# Editing an antibody against a divergent AAA domain protein

An aspartate sits just ahead of a proline in a loop of the divergent AAA domain protein from Segatella copri. In the starting antibody Fv, two heavy-chain arginines formed salt bridges with it.

Target sequence: MDIKKYIGETTEYDKKQEVERRKVKSWLKSVSAFANGTGGCLIFGIADNDTVVGLEDAKGDSEFISQKIKERIDPLPQTLIKIEDIDGKEVLLLHVLAGDDTPYYYIGDGMLETYVRIGNESVVAEATEHK

Starting design: VH: QVQLVESGGGVVQPGRSLRLSCAASGFTFSSHLMHWVRQAPGKGLEWVAVISRNGGSKYYADSVKGRFTISRDNSKNTLYLQMNSLRAEDTAVYYCARLFRYKGVPVPAMDIWGQGTMVTVSS VL: DIQMTQSPSTLSASVGDRVTITCRASQSVYSYLAWYQQKPGKAPKLLIYKASILQSGVPLRFSGSGSGTEFTLTISSLQPDDFATYYCQQGRKFFTFGQGTKVEIK

Folding the sequences together gives this model.
Amino acid sequence: MDIKKYIGETTEYDKKQEVERRKVKSWLKSVSAFANGTGGCLIFGIADNDTVVGLEDAKGDSEFISQKIKERIDPLPQTLIKIEDIDGKEVLLLHVLAGDDTPYYYIGDGMLETYVRIGNESVVAEATEHK
Amino acid sequence: QVQLVESGGGVVQPGRSLRLSCAASGFTFSSHLMHWVRQAPGKGLEWVAVISRNGGSKYYADSVKGRFTISRDNSKNTLYLQMNSLRAEDTAVYYCARLFRYKGVPVPAMDIWGQGTMVTVSS
Amino acid sequence: DIQMTQSPSTLSASVGDRVTITCRASQSVYSYLAWYQQKPGKAPKLLIYKASILQSGVPLRFSGSGSGTEFTLTISSLQPDDFATYYCQQGRKFFTFGQGTKVEIK
Repeated sequence: MDIKKYIGETTEYDKKQEVERRKVKSWLKSVSAFANGTGGCLIFGIADNDTVVGLEDAKGDSEFISQKIKERIDPLPQTLIKIEDIDGKEVLLLHVLAGDDTPYYYIGDGMLETYVRIGNESVVAEATEHK
Repeated sequence: QVQLVESGGGVVQPGRSLRLSCAASGFTFSSHLMHWVRQAPGKGLEWVAVISRNGGSKYYADSVKGRFTISRDNSKNTLYLQMNSLRAEDTAVYYCARLFRYKGVPVPAMDIWGQGTMVTVSS
Repeated sequence: DIQMTQSPSTLSASVGDRVTITCRASQSVYSYLAWYQQKPGKAPKLLIYKASILQSGVPLRFSGSGSGTEFTLTISSLQPDDFATYYCQQGRKFFTFGQGTKVEIK
């Protein structure tokens, strides 16, 4: 799969095989990090080796993602969801724009935390503060 | 003006249930995480529970987990606390409080509190 | 859970005194610490958030400092209106209060 064909000029991205329904922090932390940084894209339905595995219910996943962002990310970031057909399989692209109202918090697991990108990982911003 | 008003307190026997309400006005209720905090007579503040903006996530202090349920109705600007299996140690003034927001961003503090409602659990 | 320990539990001071109240967390709360003032029969009032930022309308004689596990609330010159109980609250993990510090005016 040529990821750049689908994400365009976006340079920050994470690949996920599925939309995790129980451990939602696994992908929501990147929503916080992209909103706190320069934006980015979460790509669901893709394996680490770029194999298209697809999503069983991409429309249901889209609704779930929207609800969890409204529930767990504050302020509400600007996002765009696109469902693409790749090799006969559905893949979901969650574009997260750089936010104007930083910091964007992840709210869950009894915590208020912000995330930032360090390399290709989303890490707790408060743990990286140096001032 | 921004206001929170609790109601539903009273005297109840151990093992009974009680439902508290908190009416919000003067702000966009659905934009704020909401909390319950209690204070036993002559004692300090104890955080009880929090609910997310849409009501989808709830978190409780261990002392009330399994017995208390926080809920909200954003169409009525109302926060609730359902208290089941009440015990003497639940005797307290119960406050509702909103999570503070500064210029649209949440702050981990509570800026507006109600005046509280008294719950007394005694035989 | 993150335990918050305040000291002292009670203090007596005269008008004009500098008063310092400390709050210790059992683990780092970064700068997610708030201070509240509570007068008898009243709800708590937010004084300071994020360890050191004064809430709007709070007199400049109040200040907060610290990060991580150690925090202080200072009243630079105690006034009669400052007779109250003061609570710290950590906001990293929903939420715990210190046990309170009662400030009594001599």

All structures and outcomes here were computed rather than measured. Numbering runs sequentially along each chain, and residues not labelled heavy-chain or light-chain belong to the target. Each round edited the incumbent, the best design up to that point.

## Round 1: heavy-chain Ser52 to Phe

Changing heavy-chain Ser52 to Phe reduced predicted binding relative to the starting design. This CDR-H2 serine had only grazed Glu71, whereas the ring rested against Glu71, Arg72 and Ile107. However, heavy-chain Ser57 lost its hydrogen bond to Glu71, and light-chain Tyr32 lost hold of Glu126, suggesting that the bulk disturbed the fit. Serine stayed.

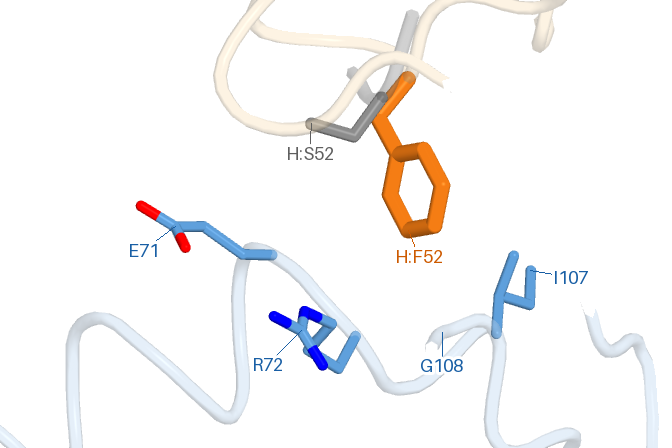
Heavy-chain Ser52 to Phe is shown near Glu71, Arg72 and Ile107, with the old side chain gray, the new one orange and target residues blue. Dashes in these pictures mark polar contacts in a single prediction; the description keeps to bonds found in a majority of the models.

## Round 2: light-chain Phe95 to Tyr

With light-chain Phe95 changed to Tyr, modelled binding dropped sharply. The CDR-L3 phenylalanine had leaned on Leu112, but tyrosine hardly reached it, and light-chain Tyr32 again left Glu126. The added hydroxyl probably suited this hydrophobic contact poorly, and the edit was discarded.

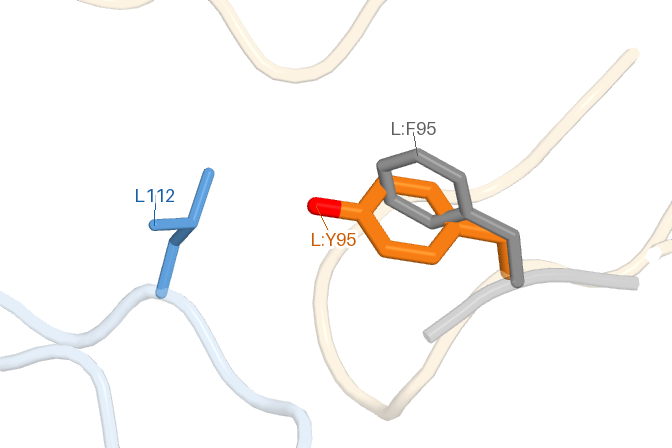
Light-chain Phe95 to Tyr is shown beside Leu112.

## Round 3: light-chain Lys93 to Ser

Applied to the incumbent, light-chain Lys93 to Ser strongly disfavored predicted binding. The lysine, also in CDR-L3, had merely brushed Gly110 and Met111. The serine variant could not be placed reliably on the target, so contacts offered no explanation. Lysine was retained.

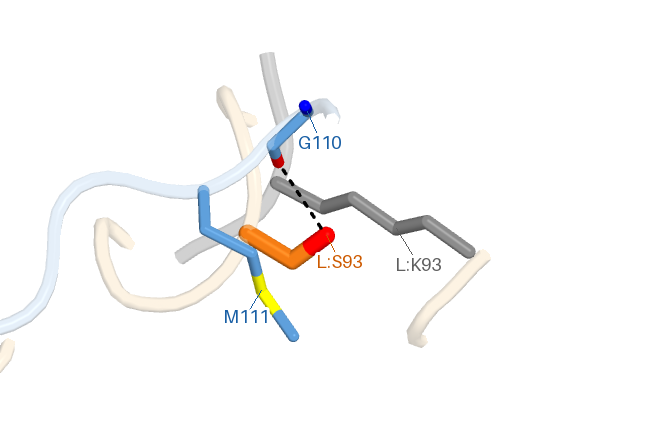
Light-chain Lys93 to Ser is shown near Gly110 and Met111.

## Round 4: heavy-chain Tyr59 to Glu

The heavy-chain Tyr59 to Glu variant was predicted to bind less well. In CDR-H2, glutamate preserved tyrosine's contact with Gly110 and added hydrogen bonds to the backbone of Asp109 and Gly110. Yet heavy-chain Ser57 lost hydrogen bonds to Glu71 and Arg72, as did light-chain Tyr32 to Glu126. A negative charge near Asp109 may also have been costly. Tyrosine remained.

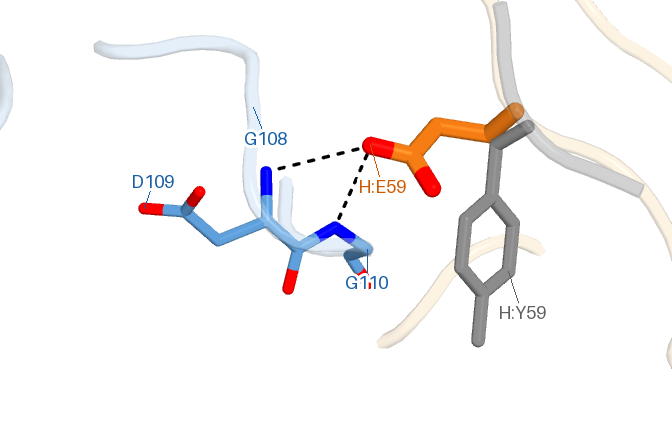
Heavy-chain Tyr59 to Glu is shown with Gly108, Asp109 and Gly110.

## Round 5: heavy-chain Ser57 to Gly

When heavy-chain Ser57 became Gly, computed binding fell. This CDR-H2 serine had lain against Glu71 and hydrogen-bonded to both it and Arg72. Glycine scarcely met Glu71, while light-chain Tyr32 traded Glu126 for Ala127. The position seemed to need a side chain to engage the target's helix, and the incumbent stood.

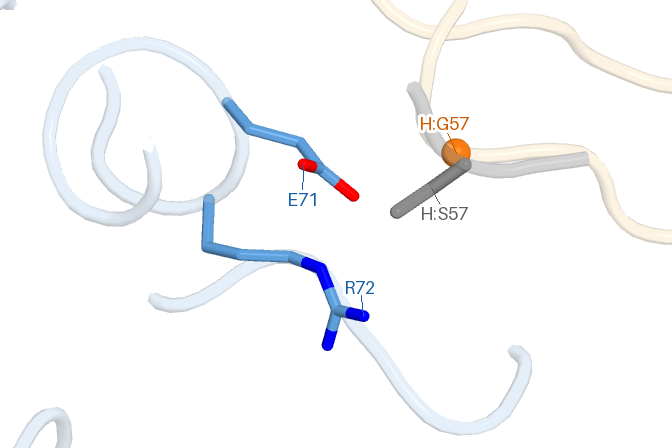
Heavy-chain Ser57 to Gly is shown beside Glu71 and Arg72.

## Round 6: heavy-chain Ser52 to Pro

Heavy-chain Ser52 to Pro was heavily unfavorable for modelled binding. Serine's contact with Glu71 had been marginal, yet the variant yielded no dependable bound structure. Proline restricts the backbone and removes its amide hydrogen, so it may have distorted CDR-H2, though no contacts could confirm this. Serine stayed again.

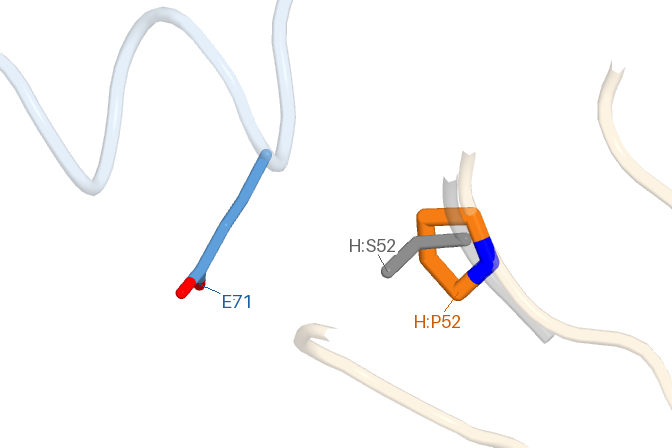
Heavy-chain Ser52 to Pro is shown near Glu71.

## Round 7: heavy-chain Val105 to Ser

Changing heavy-chain Val105 to Ser improved predicted binding. The CDR-H3 valine had rested on Asp101 and Pro103. Serine instead settled against Pro75 and hydrogen-bonded to the backbone of Pro103. A small polar side chain apparently suited these loops, since it could pair with a backbone group as valine's could not. This variant became the incumbent.

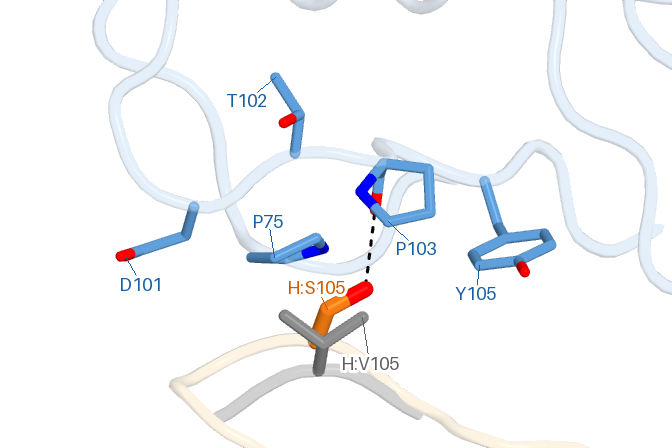
Heavy-chain Val105 to Ser is shown among Pro75, Asp101 and Pro103.

## Round 8: light-chain Phe94 to Tyr

With light-chain Phe94 changed to Tyr, computed binding fell steeply. The CDR-L3 phenylalanine had covered Ile107, Gly110 and Leu112. Tyrosine held on to Gly110, including their backbone hydrogen bond, but lost both hydrophobic partners. Light-chain Tyr32 also lost its hydrogen bond to Glu126. As in round 2, a hydroxyl seemed unwelcome near Leu112, and phenylalanine was kept.

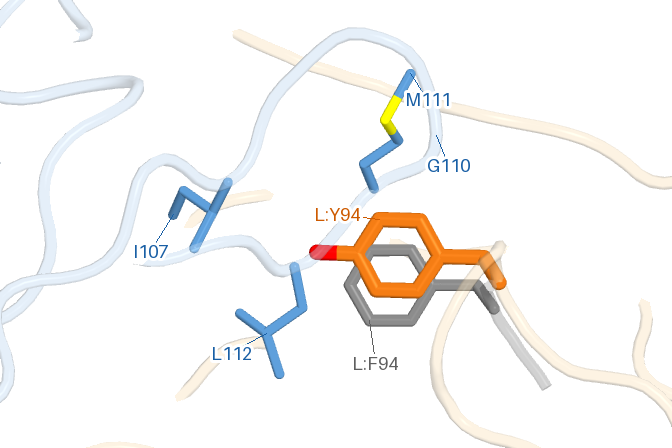
Light-chain Phe94 to Tyr is shown with Ile107, Gly110 and Leu112.

## Round 9: heavy-chain Arg53 to Lys

Heavy-chain Arg53 to Lys disfavored predicted binding. Lysine maintained this CDR-H2 position's salt bridge to Asp74, but gave up arginine's close packing there and its hydrogen bond to the Ile73 backbone. Hydrogen bonds to Arg72 and Glu126 vanished elsewhere. Charge alone appeared insufficient, perhaps because arginine's broad tip can serve several partners at once. The edit was dropped.

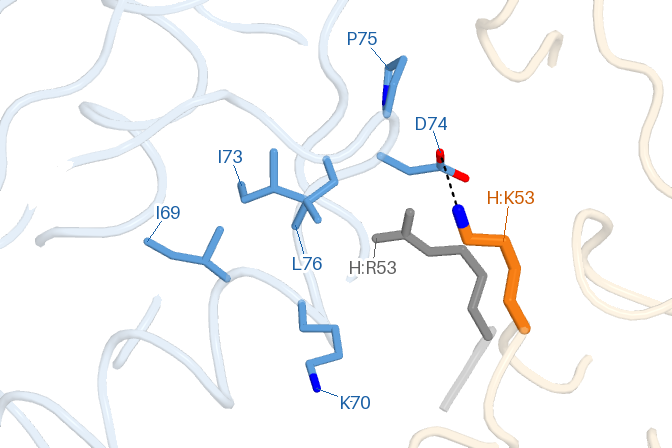
Heavy-chain Arg53 to Lys is shown near Lys70, Ile73 and Asp74.

## Round 10: heavy-chain Asn54 to Thr

The heavy-chain Asn54 to Thr variant was predicted to bind better. In the incumbent, this CDR-H2 asparagine only skimmed Lys70 and Glu71. Threonine nestled against Lys70, plausibly because its methyl group suited the hydrocarbon part of the lysine. The edit was carried forward alongside heavy-chain Ser105.

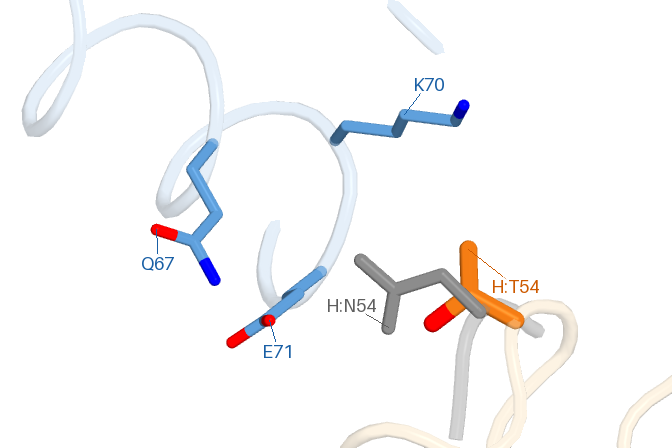
Heavy-chain Asn54 to Thr is shown beside Lys70 and Glu71.

## Round 11: heavy-chain Ser57 to Val

When heavy-chain Ser57 became Val, modelled binding rose. By now the serine made only glancing contact with Glu71 and Arg72. Valine pressed against Arg72, and heavy-chain Tyr59 gained a hydrogen bond to the Gly110 backbone. Together with the glycine result, this suggested that filling the space beside the helix mattered more than supplying a hydroxyl. Valine joined the incumbent.

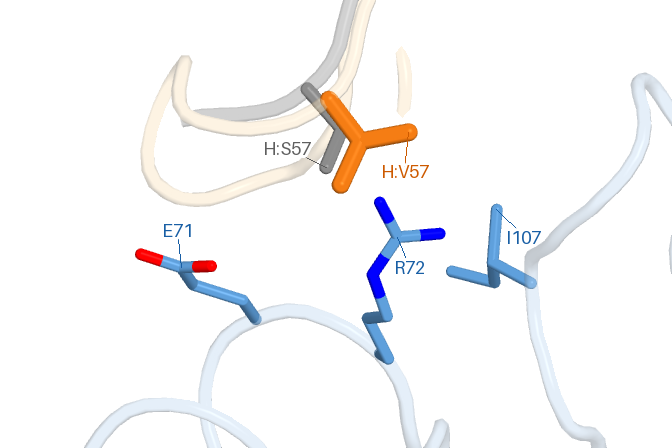
Heavy-chain Ser57 to Val is shown with Glu71, Arg72 and Ile107.

## Round 12: heavy-chain Arg53 to Tyr

Applied to the incumbent, heavy-chain Arg53 to Tyr worked against predicted binding. Tyrosine reproduced arginine's hydrogen bonds to the Lys70 and Ile73 backbone and its packing on Asp74, but not the salt bridge. New contacts from neighbors to Glu71 and Arg72 did not compensate. Read with round 9, this implied a need for both charge and backbone bonding. Arginine stayed.

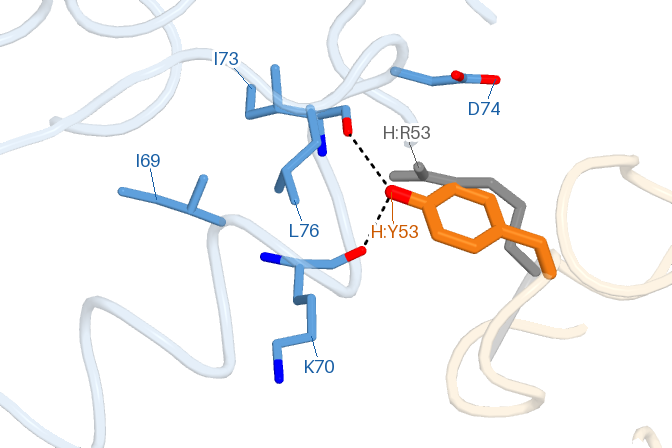
Heavy-chain Arg53 to Tyr is shown near Lys70, Ile73 and Asp74.

## Round 13: heavy-chain Ser105 to Val

Returning heavy-chain Ser105 to Val reduced computed binding. Valine regained its contacts with Asp101 and Pro103, but the Pro75 contact and the hydrogen bond to Pro103 disappeared. So did the bond from heavy-chain Tyr59 to Gly110. This supported the reading of round 7 in a changed background, and serine was retained.

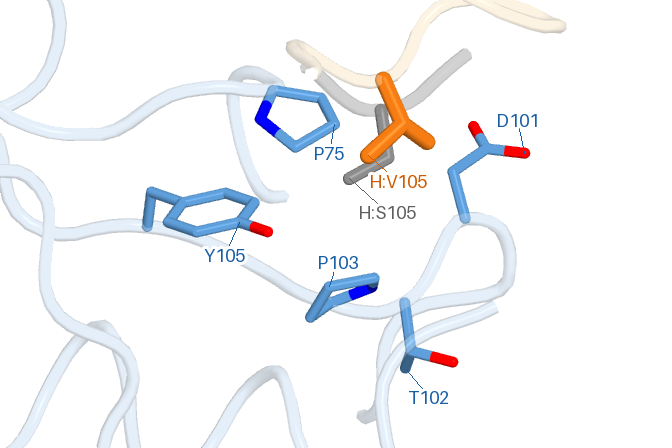
Heavy-chain Ser105 to Val is shown among Pro75, Asp101 and Pro103.

## Round 14: heavy-chain Gly104 to Ile

With heavy-chain Gly104 changed to Ile, predicted binding dropped markedly. Isoleucine made firm contact with Pro75 and Asp101, which the CDR-H3 glycine had barely approached. However, heavy-chain Ser105 and Pro106 both lost Pro75, and the serine's hydrogen bond to Pro103 broke. The larger residue probably displaced its neighbors, and it was not adopted.

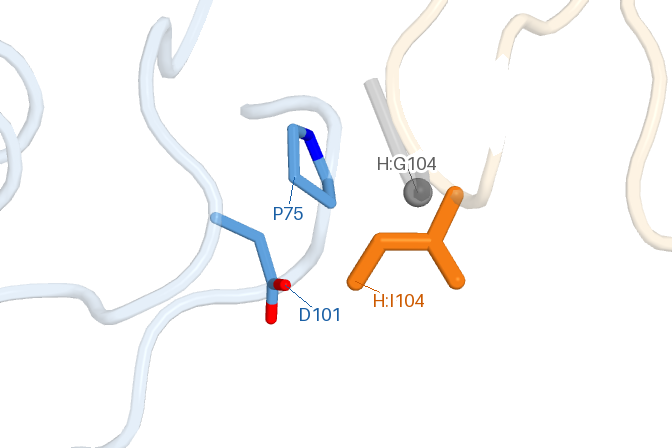
Heavy-chain Gly104 to Ile is shown beside Pro75 and Asp101.

## Round 15: light-chain Lys50 to Asn

Light-chain Lys50 to Asn was essentially neutral for modelled binding. This CDR-L2 position exchanged a faint contact with Tyr105 for an equally faint one with His130, suggesting that it lay at the interface's edge. The incumbent was unchanged.

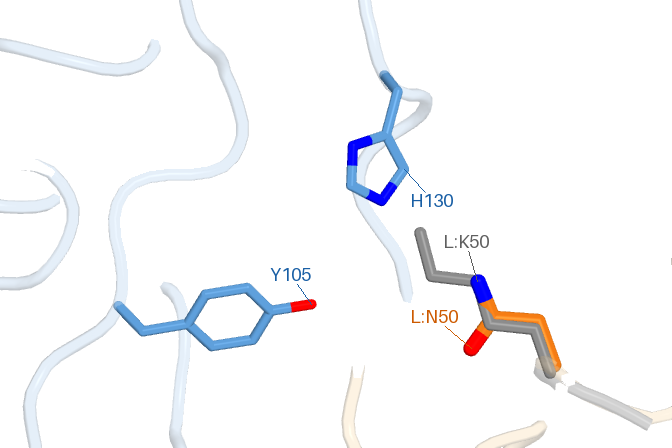
Light-chain Lys50 to Asn is shown near Tyr105 and His130.

## The resulting design

The best design came from round 11 and carried three heavy-chain edits: Asn54 to Thr, Ser57 to Val and Val105 to Ser. It was predicted to bind far better than the start, with a confidently modelled interface.

Final design: VH: QVQLVESGGGVVQPGRSLRLSCAASGFTFSSHLMHWVRQAPGKGLEWVAVISRTGGVKYYADSVKGRFTISRDNSKNTLYLQMNSLRAEDTAVYYCARLFRYKGSPVPAMDIWGQGTMVTVSS VL: DIQMTQSPSTLSASVGDRVTITCRASQSVYSYLAWYQQKPGKAPKLLIYKASILQSGVPLRFSGSGSGTEFTLTISSLQPDDFATYYCQQGRKFFTFGQGTKVEIK

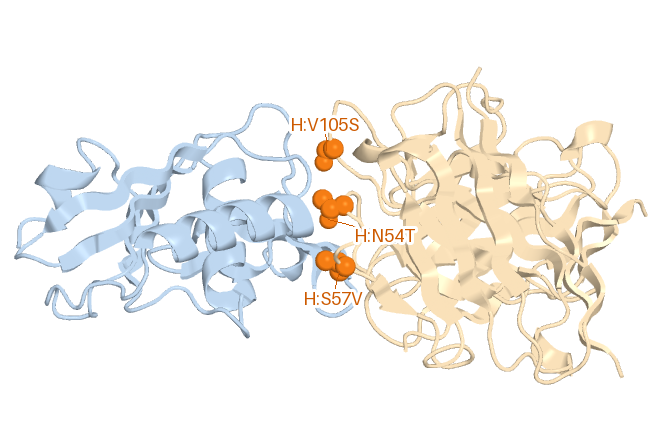
The whole final complex is shown with the target pale blue, the binder pale orange and the changed side chains as orange spheres.

## What this target wants

Around Asp74, the predictions favored arginine at heavy-chain 53, supplying both a salt bridge and hydrogen bonds to the target's backbone. Heavy-chain Arg101, never edited, provided a second salt bridge. Along the helix, they favored compact, branched side chains: heavy-chain Thr54 against Lys70 and Val57 against Arg72. Near Pro75 and Pro103, they preferred a small hydrogen-bonding residue, heavy-chain Ser105, with glycine before it. Around Leu112, they favored phenylalanine over tyrosine at light-chain 94 and 95.

The predictions argued against bulk at heavy-chain 52 and 104, proline at 52, glycine at 57 and glutamate in place of heavy-chain Tyr59. They also favored keeping light-chain Lys93, for unclear reasons. The hydrogen bond from light-chain Tyr32 to Glu126 disappeared in several poorer variants, although its own contribution was never isolated. Overall, new contacts tended to be favored only when they left the neighboring ones intact.